The starting design was a 65-residue helical minibinder set against a Bacteroidota protein of the type 1 periplasmic binding fold superfamily.

Target sequence: MNKKLNRLLVIGLVAASVITACKKDKDLVPVPQPVENEPEVITTMKLMFVDSSNASNVYYATFRDPDGDGGTSFDIFDTIILQPNKTWYTSILLLNETVSPIDTVSNDVLEEANDHKFCFTPAGVSATVQITDLDGNGLPVGLQSKWRTSGTGSGTMQVELRHQPGTKDGTCTSGETDISVVFPTKIQ

Starting binder: QKTPAELFLMSFRDLVKVLINGTEEDAEEFLKELEEELRENGATEKQVEAYIKMRKQLKDDYYAQ

Predicted starting complex, target first:
């Protein structure tokens, strides 16, 4: 009277037992980590400057630290060199080169724009920065900006990305620093 | 075939070139073409919205001067 083989029943029972054991492991499934705002590993900051009057007049400045852990060991650290008395459209590229394929972190910043702000601090140079990209709340981000150079001179420009989840208000007073680079800067 | 990230990165200087040399209508057409190319190369709708918004803000700043 055994029309079903014990193989089907054994497979069914083993599968049920495995499912029951996996049910205890399902306590892991309902808790995906909501940590998409964890600090990113950022190895590279590239600035592109395009003359607002001549798109063929382009300058690039790169900072690259291949370890990406905030150490002092870097392999590229450019001076920002811009002509005086110009307006420059500026774009920032951030990379994590510790992974393959390389992660374009600046695109993640853009997708999480409401939680991020760039902060620009000139010292000893006649340059101003106007951020031109706004987040979903109309607050500045800074992946895109307009730099105005006036007089010649030498100094620095600090370019800082801050992570400000729940605290972003358009200022640079809250949050944590994701990356900060103090570029040597010359207007000549 | 370029990735969405590559297309977005290249679009910055290309848009500035259009702004300097063309009309606002030319820049709007550039943005429409960029949007279509992003989708053709696998950009999500969230990526398209974010990327085009940012480039449109550059265009709008240029013409507000």
């Amino acid at each position: 009277m055994n029309k079903k083989l014990n193989r089907l029943l054994v497979i069914g029972l083993v599968a049920a037992s495995v499912i029951t054991a996996c049910k205890k492991d399902k306590d892991l499934v309902p808790v995906p980590q909501p940590v998409e705002n964890e600090p990113e590993v950022i190895t590279t900051m590239k600035l592109m400057f395009v003359d607002s009057s001549n798109a063929s007049n382009v300058y690039y400045a790169t900072f690259r630290d291949p370890d990406g852990d905030g150490g002092t060991s870097f392999d590229i650290f450019d001076t920002i060199i811009l002509q005086p008395n110009k307006t420059w459209y500026t774009s920032i590229l951030l990379l994590n080169e510790t992974v393959s394929p390389i992660d374009t972190v600046s695109n993640d910043v853009l997708e999480e724009a409401n939680d991020h702000k760039f902060c620009f601090t000139p010292a000893g140079v006649s340059a101003t920065v106007q951020i031109t990209d706004l987040d979903g709340n109309g607050l500045p981000v800074g992946l895109q900006s307009k730099w105005r150079t006036s007089g010649t001179g030498s100094g620095t420009m600090q370019v800082e990305l801050r992570h400000q989840p729940g605290t972003k208000d358009g200022t640079c007073t809250s949050g944590e620093t994701d990356i900060s680079v103090v570029f040597p800067t010359k207007i000549q | 075939q370029k990735t969405p990230a590559e297309l977005f990165l290249m679009s910055f200087r290309d848009l500035v070139k259009v702004l300097i040399n063309g009309t606002e209508e030319d820049a709007e057409e550039f943005l429409k073409e960029l949007e279509e190319e992003l989708r053709e190369n696998g950009a999500t709708e969230k990526q398209v919205e974010a990327y085009i918004k940012m480039r449109k803000q550059l265009k709008d700043d240029y013409y507000a001067q």

All structures here were modelled, and every verdict on binding was a prediction from those models rather than a measurement.

Two binder helices formed the interface. Helix 1 lay across the target's strands around Val50 and Tyr89 and reached its loop from Ser52 to Ala55. Helix 3 ran from the target helix bearing Leu110, past the loop around Leu134, to Lys146. Each variant was compared with the reference, the best design up to that point.

## Phe12Tyr

Adding a hydroxyl in helix 1 with Phe12Tyr was predicted to destabilize the complex. The phenylalanine had rested on target strand residues Val50, Tyr89, Thr90, Ser91 and Gln144. Tyrosine traded Val50 for Met48 and hydrogen-bonded to the Thr90 backbone. That bond may not have repaid the cost of taking a polar group out of water.

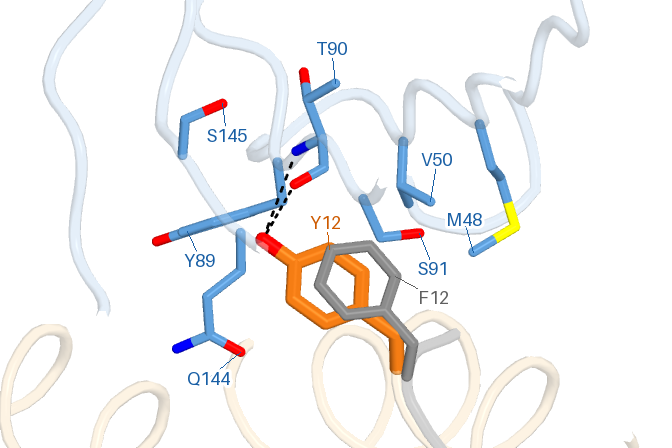
Phe12Tyr, with the old side chain in gray, the new one in orange and target residues, including Met48, Val50 and Thr90, in blue. The close-ups each come from a single predicted structure, whose polar contacts are dashed; the text goes by what most predictions agree on, which may be fewer bonds.

## Arg13Asn

Arg13Asn, one position along, was predicted to destabilize the complex greatly. Arginine had lain against the target's Val50 and Val58 while hydrogen-bonding to the backbone of Ala55. Asparagine kept only Val50, probably because it was too short to reach the others.

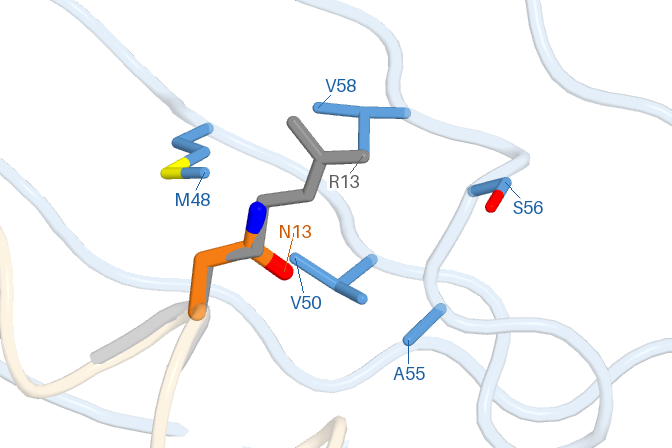
Arg13Asn beside target residues Val50, Ala55 and Val58.

## Val16Arg

A large destabilization was predicted for Val16Arg in helix 1. Valine had nestled against Val50 and Tyr89 of the target, a hydrophobic spot likely to suit a long, charged side chain poorly. The variant could not be placed reliably, so its new contacts were unknown.

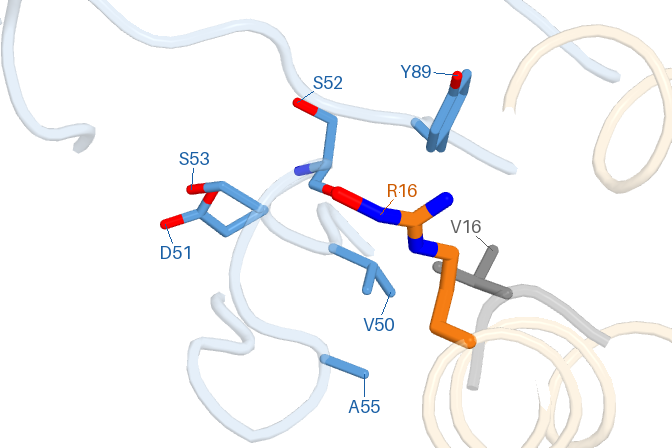
Val16Arg with the target's Val50, Ser52 and Tyr89.

## Gln57Lys

In helix 3, Gln57Lys was predicted to destabilize the complex severely. Glutamine had leaned on target loop residues Asp133 and Leu134 and hydrogen-bonded to the Leu134 backbone, whereas lysine only grazed Thr132. The binder also lost the backbone hydrogen bond from Met54 to target Gln144 and the salt bridge from Asp61 to target Lys146. The glutamine may therefore have helped seat this whole stretch of helix.

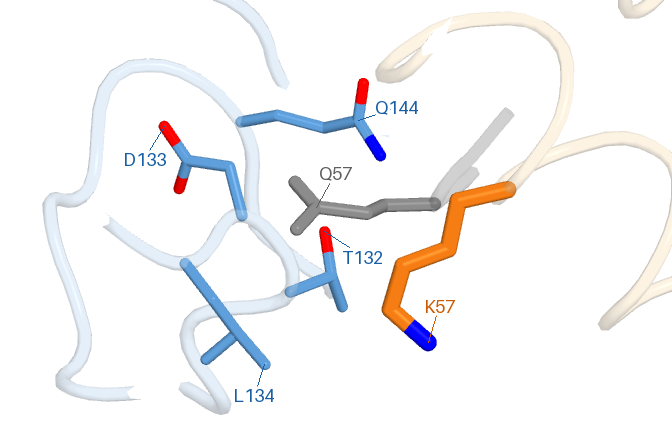
Gln57Lys next to target residues Thr132, Asp133 and Leu134.

## Asp61Arg

Reversing a helix 3 charge with Asp61Arg was predicted to be strongly destabilizing. Arginine stayed against the target's Thr132 and gained a hydrogen bond to its backbone, but the aspartate's salt bridge to Lys146 was gone. Losing that pairing and putting a positive charge near the lysine probably outweighed the new bond.

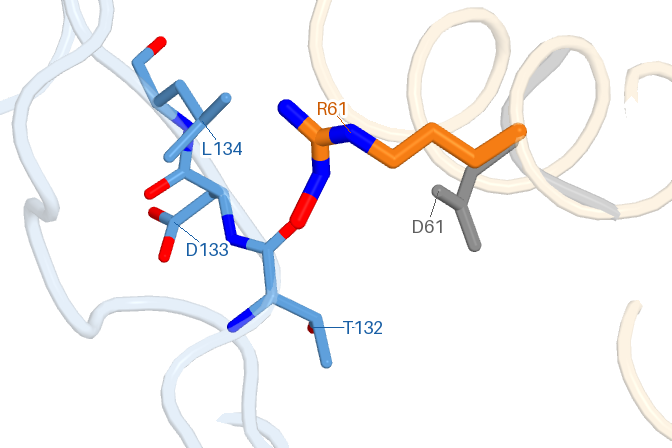
Asp61Arg near target Thr132, Asp133 and Leu134, with the old binder overlaid on the new pose.

## Leu58Tyr

Leu58Tyr, also in helix 3, was predicted to destabilize the complex by a wide margin. Leucine had sat against the target's Tyr89, and no trustworthy binding arrangement emerged with tyrosine. A larger, rigid ring may simply not have fitted.

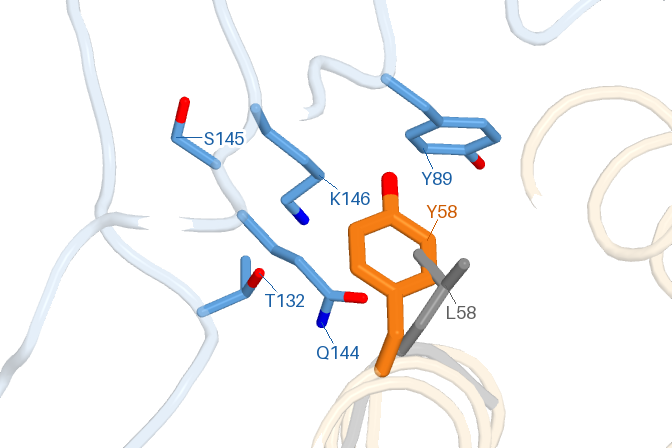
Leu58Tyr among target residues Tyr89, Gln144 and Lys146.

## Ile20Glu

For Ile20Glu in helix 1, the prediction was a much less stable complex. Isoleucine had covered the target loop from Ser52 to Ala55. Glutamate merely brushed Ser53 and Ala55, and the binder shifted. Polar as it was, this loop seemed to prefer a nonpolar neighbor to a charged one.

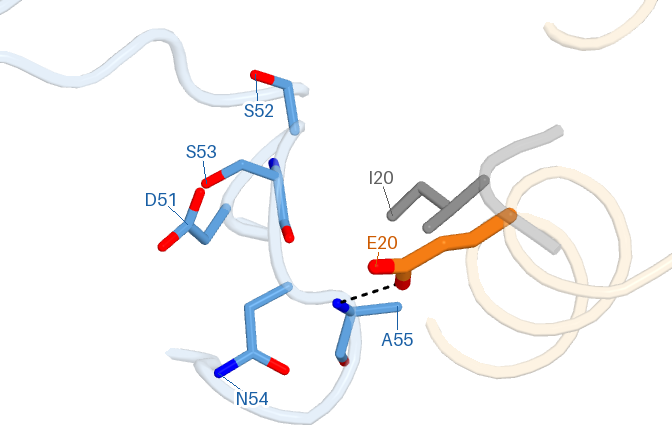
Ile20Glu alongside target residues Asp51 to Ala55.

## Tyr51Met

Tyr51Met, in helix 3, was predicted to stabilize the complex. Tyrosine had pressed on Asn107 and Leu110 of the target helix and hydrogen-bonded to Asn107. Methionine touched both only lightly, so its own contacts did not explain the gain. Nearby, however, binder Gln47 formed a hydrogen bond to target Glu111, perhaps because the flexible methionine let the helices settle differently. This variant became the reference.

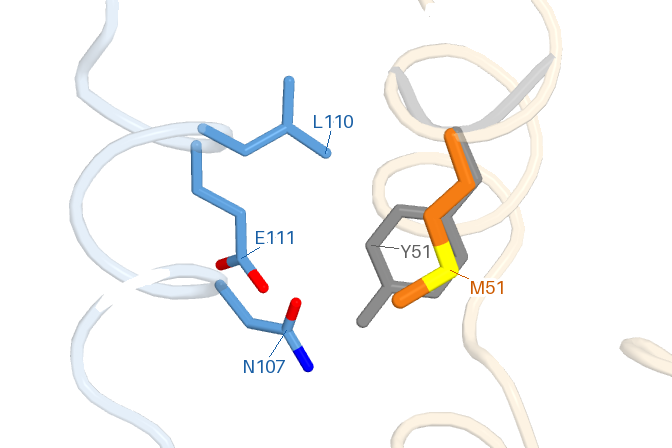
Tyr51Met facing target residues Asn107, Leu110 and Glu111.

## Tyr62Phe

With Met51 carried forward, Tyr62Phe in helix 3 left the predicted stability about the same. Both rings rested on the target's Tyr89, suggesting that the binder's hydroxyl contributed little. The reference kept its tyrosine.

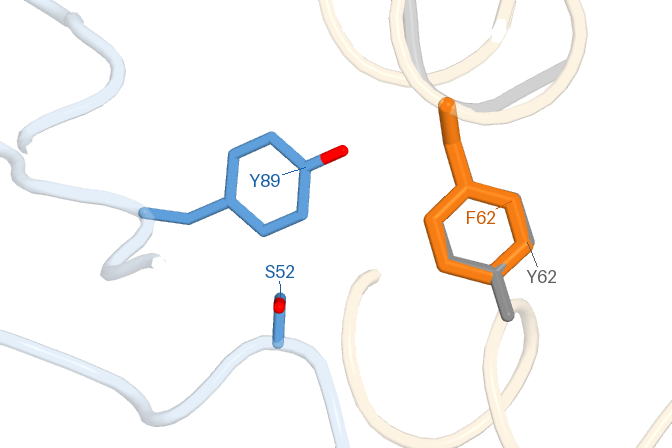
Tyr62Phe with target residues Ser52 and Tyr89.

## Tyr62His

Tyr62His was predicted neither to stabilize nor to destabilize the complex appreciably. Histidine held the contact with target Tyr89 and added a hydrogen bond to it. Elsewhere, binder Phe12 gained target Met48, while binder Arg13 lost target Val50. These differences apparently amounted to little, and the change was not kept.

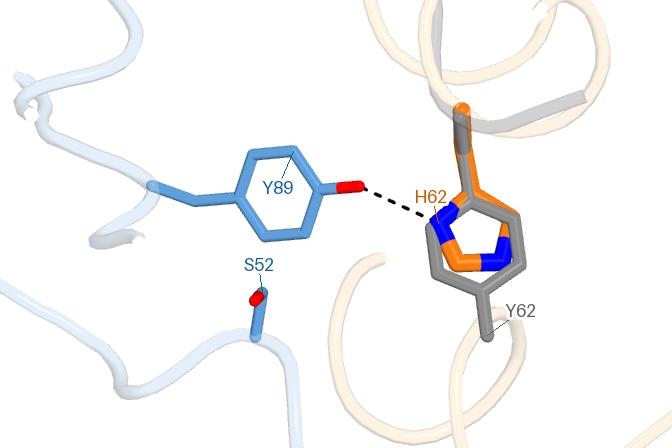
Tyr62His beside the target's Ser52 and Tyr89.

## Asp61Asn

Removing a charge with Asp61Asn was predicted to destabilize the complex. In the reference, aspartate touched target Thr132, hydrogen-bonded to Tyr89 and formed the salt bridge with Lys146. Asparagine kept Thr132, lost the Tyr89 bond and made only a hydrogen bond to Lys146. Binder Phe12 also parted from target Gln144. Together with the larger penalty for arginine, this suggested that the negative charge itself mattered.

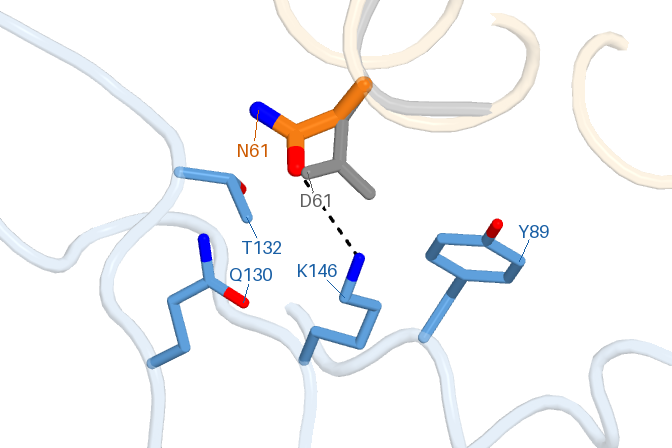
Asp61Asn among target residues Tyr89, Thr132 and Lys146.

## Val16Trp

Back in helix 1, Val16Trp was predicted to destabilize the complex sharply. Valine's fit against target Val50 and Tyr89 gave way to a model too uncertain to read. Since hydrophobic tryptophan and charged arginine both fared badly, size was the likeliest shared problem.

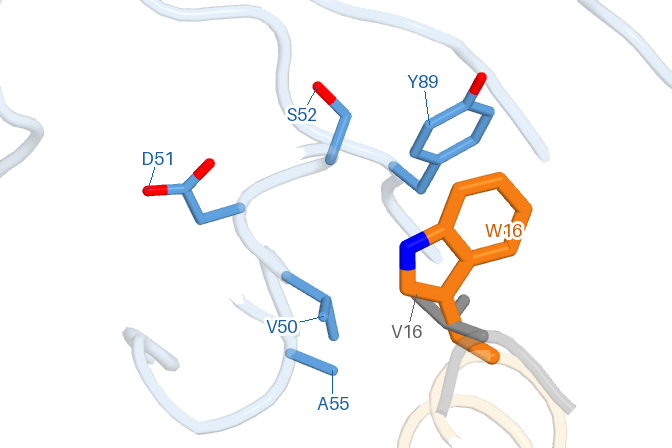
Val16Trp near target residues Val50, Ala55 and Tyr89.

## Phe8Trp

Enlarging a helix 1 ring with Phe8Trp was predicted to stabilize the complex. Phenylalanine had touched only Leu110 of the target. Tryptophan kept that contact, reached Ile92, Leu93, Ser106, Asn107 and Leu143, and hydrogen-bonded to Ser91 and the Ile92 backbone. Its indole appeared to fill a pocket between strand and helix while supplying an NH group that phenylalanine lacked.

Binder residues Pro4, Ala5 and Leu9 also gained contacts with target Thr104, Leu93 and Lys46, respectively. Farther along, Arg13 lost target Val50 and its bond to Ala55, and Ile20 lost target Ser53. The variant, carrying both Trp8 and Met51, became the reference.

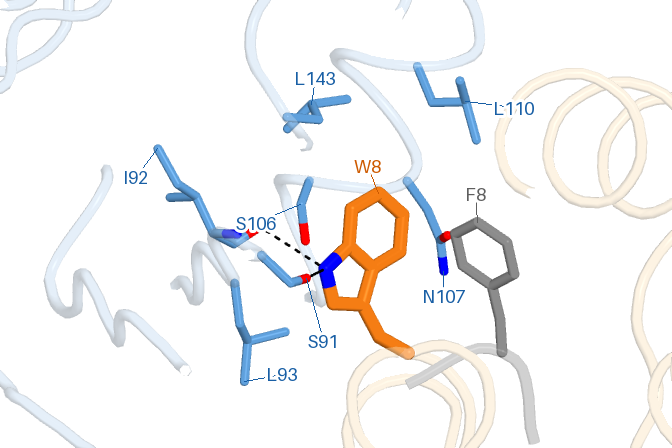
Phe8Trp with target residues including Ser91, Ile92, Leu110 and Leu143.

## Leu9Met

The neighboring change Leu9Met made no clear difference to predicted stability. Leucine already met target strand residues Lys46, Met48 and Leu93, and methionine added Tyr60. The cost of ordering a more flexible side chain may have offset the extra reach. Leucine stayed in the reference.

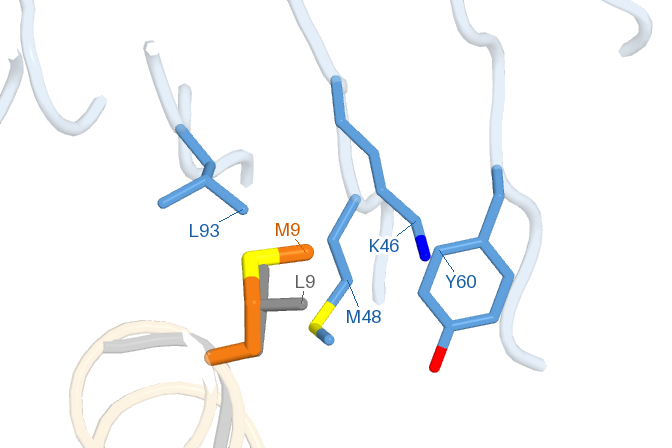
Leu9Met beside the target's Lys46, Met48, Tyr60 and Leu93.

## Arg55Ala

After Arg55Ala in helix 3, the complex was predicted to be about as stable as before. Arginine had hydrogen-bonded to target Gln144, whereas alanine made no consistent contact with the target. The bond apparently added little, as often happens when water can replace either partner. The change was not carried forward.

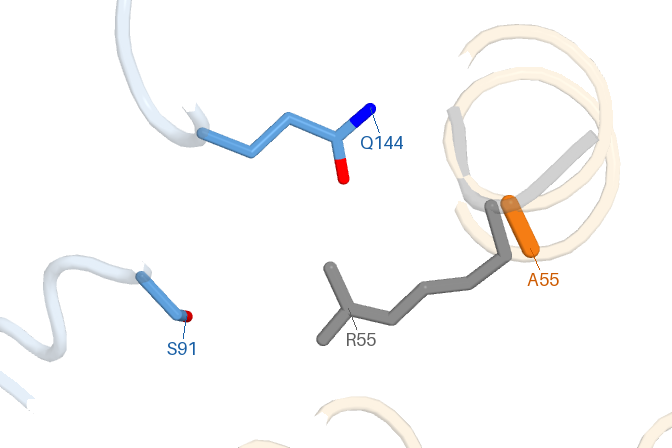
Arg55Ala with target residues Ser91 and Gln144.

## What the predictions favored

The best design was Phe8Trp+Tyr51Met. It had a confidently modelled interface and was predicted to form a far more stable complex than the starting design.

Final binder: QKTPAELWLMSFRDLVKVLINGTEEDAEEFLKELEEELRENGATEKQVEAMIKMRKQLKDDYYAQ

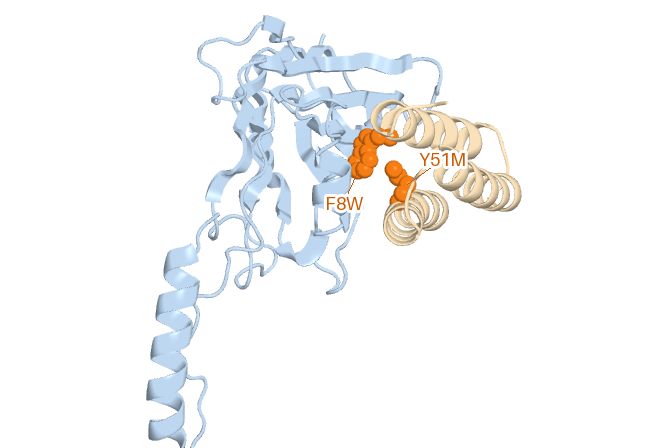
The whole final complex, with the target in pale blue, the binder in pale orange and the changed side chains, Trp8 and Met51, as orange spheres.

On binder helix 1, the predictions favored tryptophan at position 8 to fill the space between the target's strand and helix. They also preferred phenylalanine over tyrosine at 12, a compact hydrophobic residue at 16 and a nonpolar one at 20. Arginine did far better than asparagine at 13, although its original contacts were gone in the final design.

On helix 3, they favored methionine over tyrosine at 51, glutamine at 57 to bond with the target's loop backbone, leucine at 58 against target Tyr89, and a negative charge at 61 opposite target Lys146. Positions 9, 55 and 62 tolerated the changes tried.

The models argued against bulky replacements at 16 and 58, glutamate at 20, lysine at 57, and removing or reversing the charge at 61. A new hydrogen bond alone was a poor guide to predicted stability: on this surface, a side chain also seemed to need the right size and charge for its place.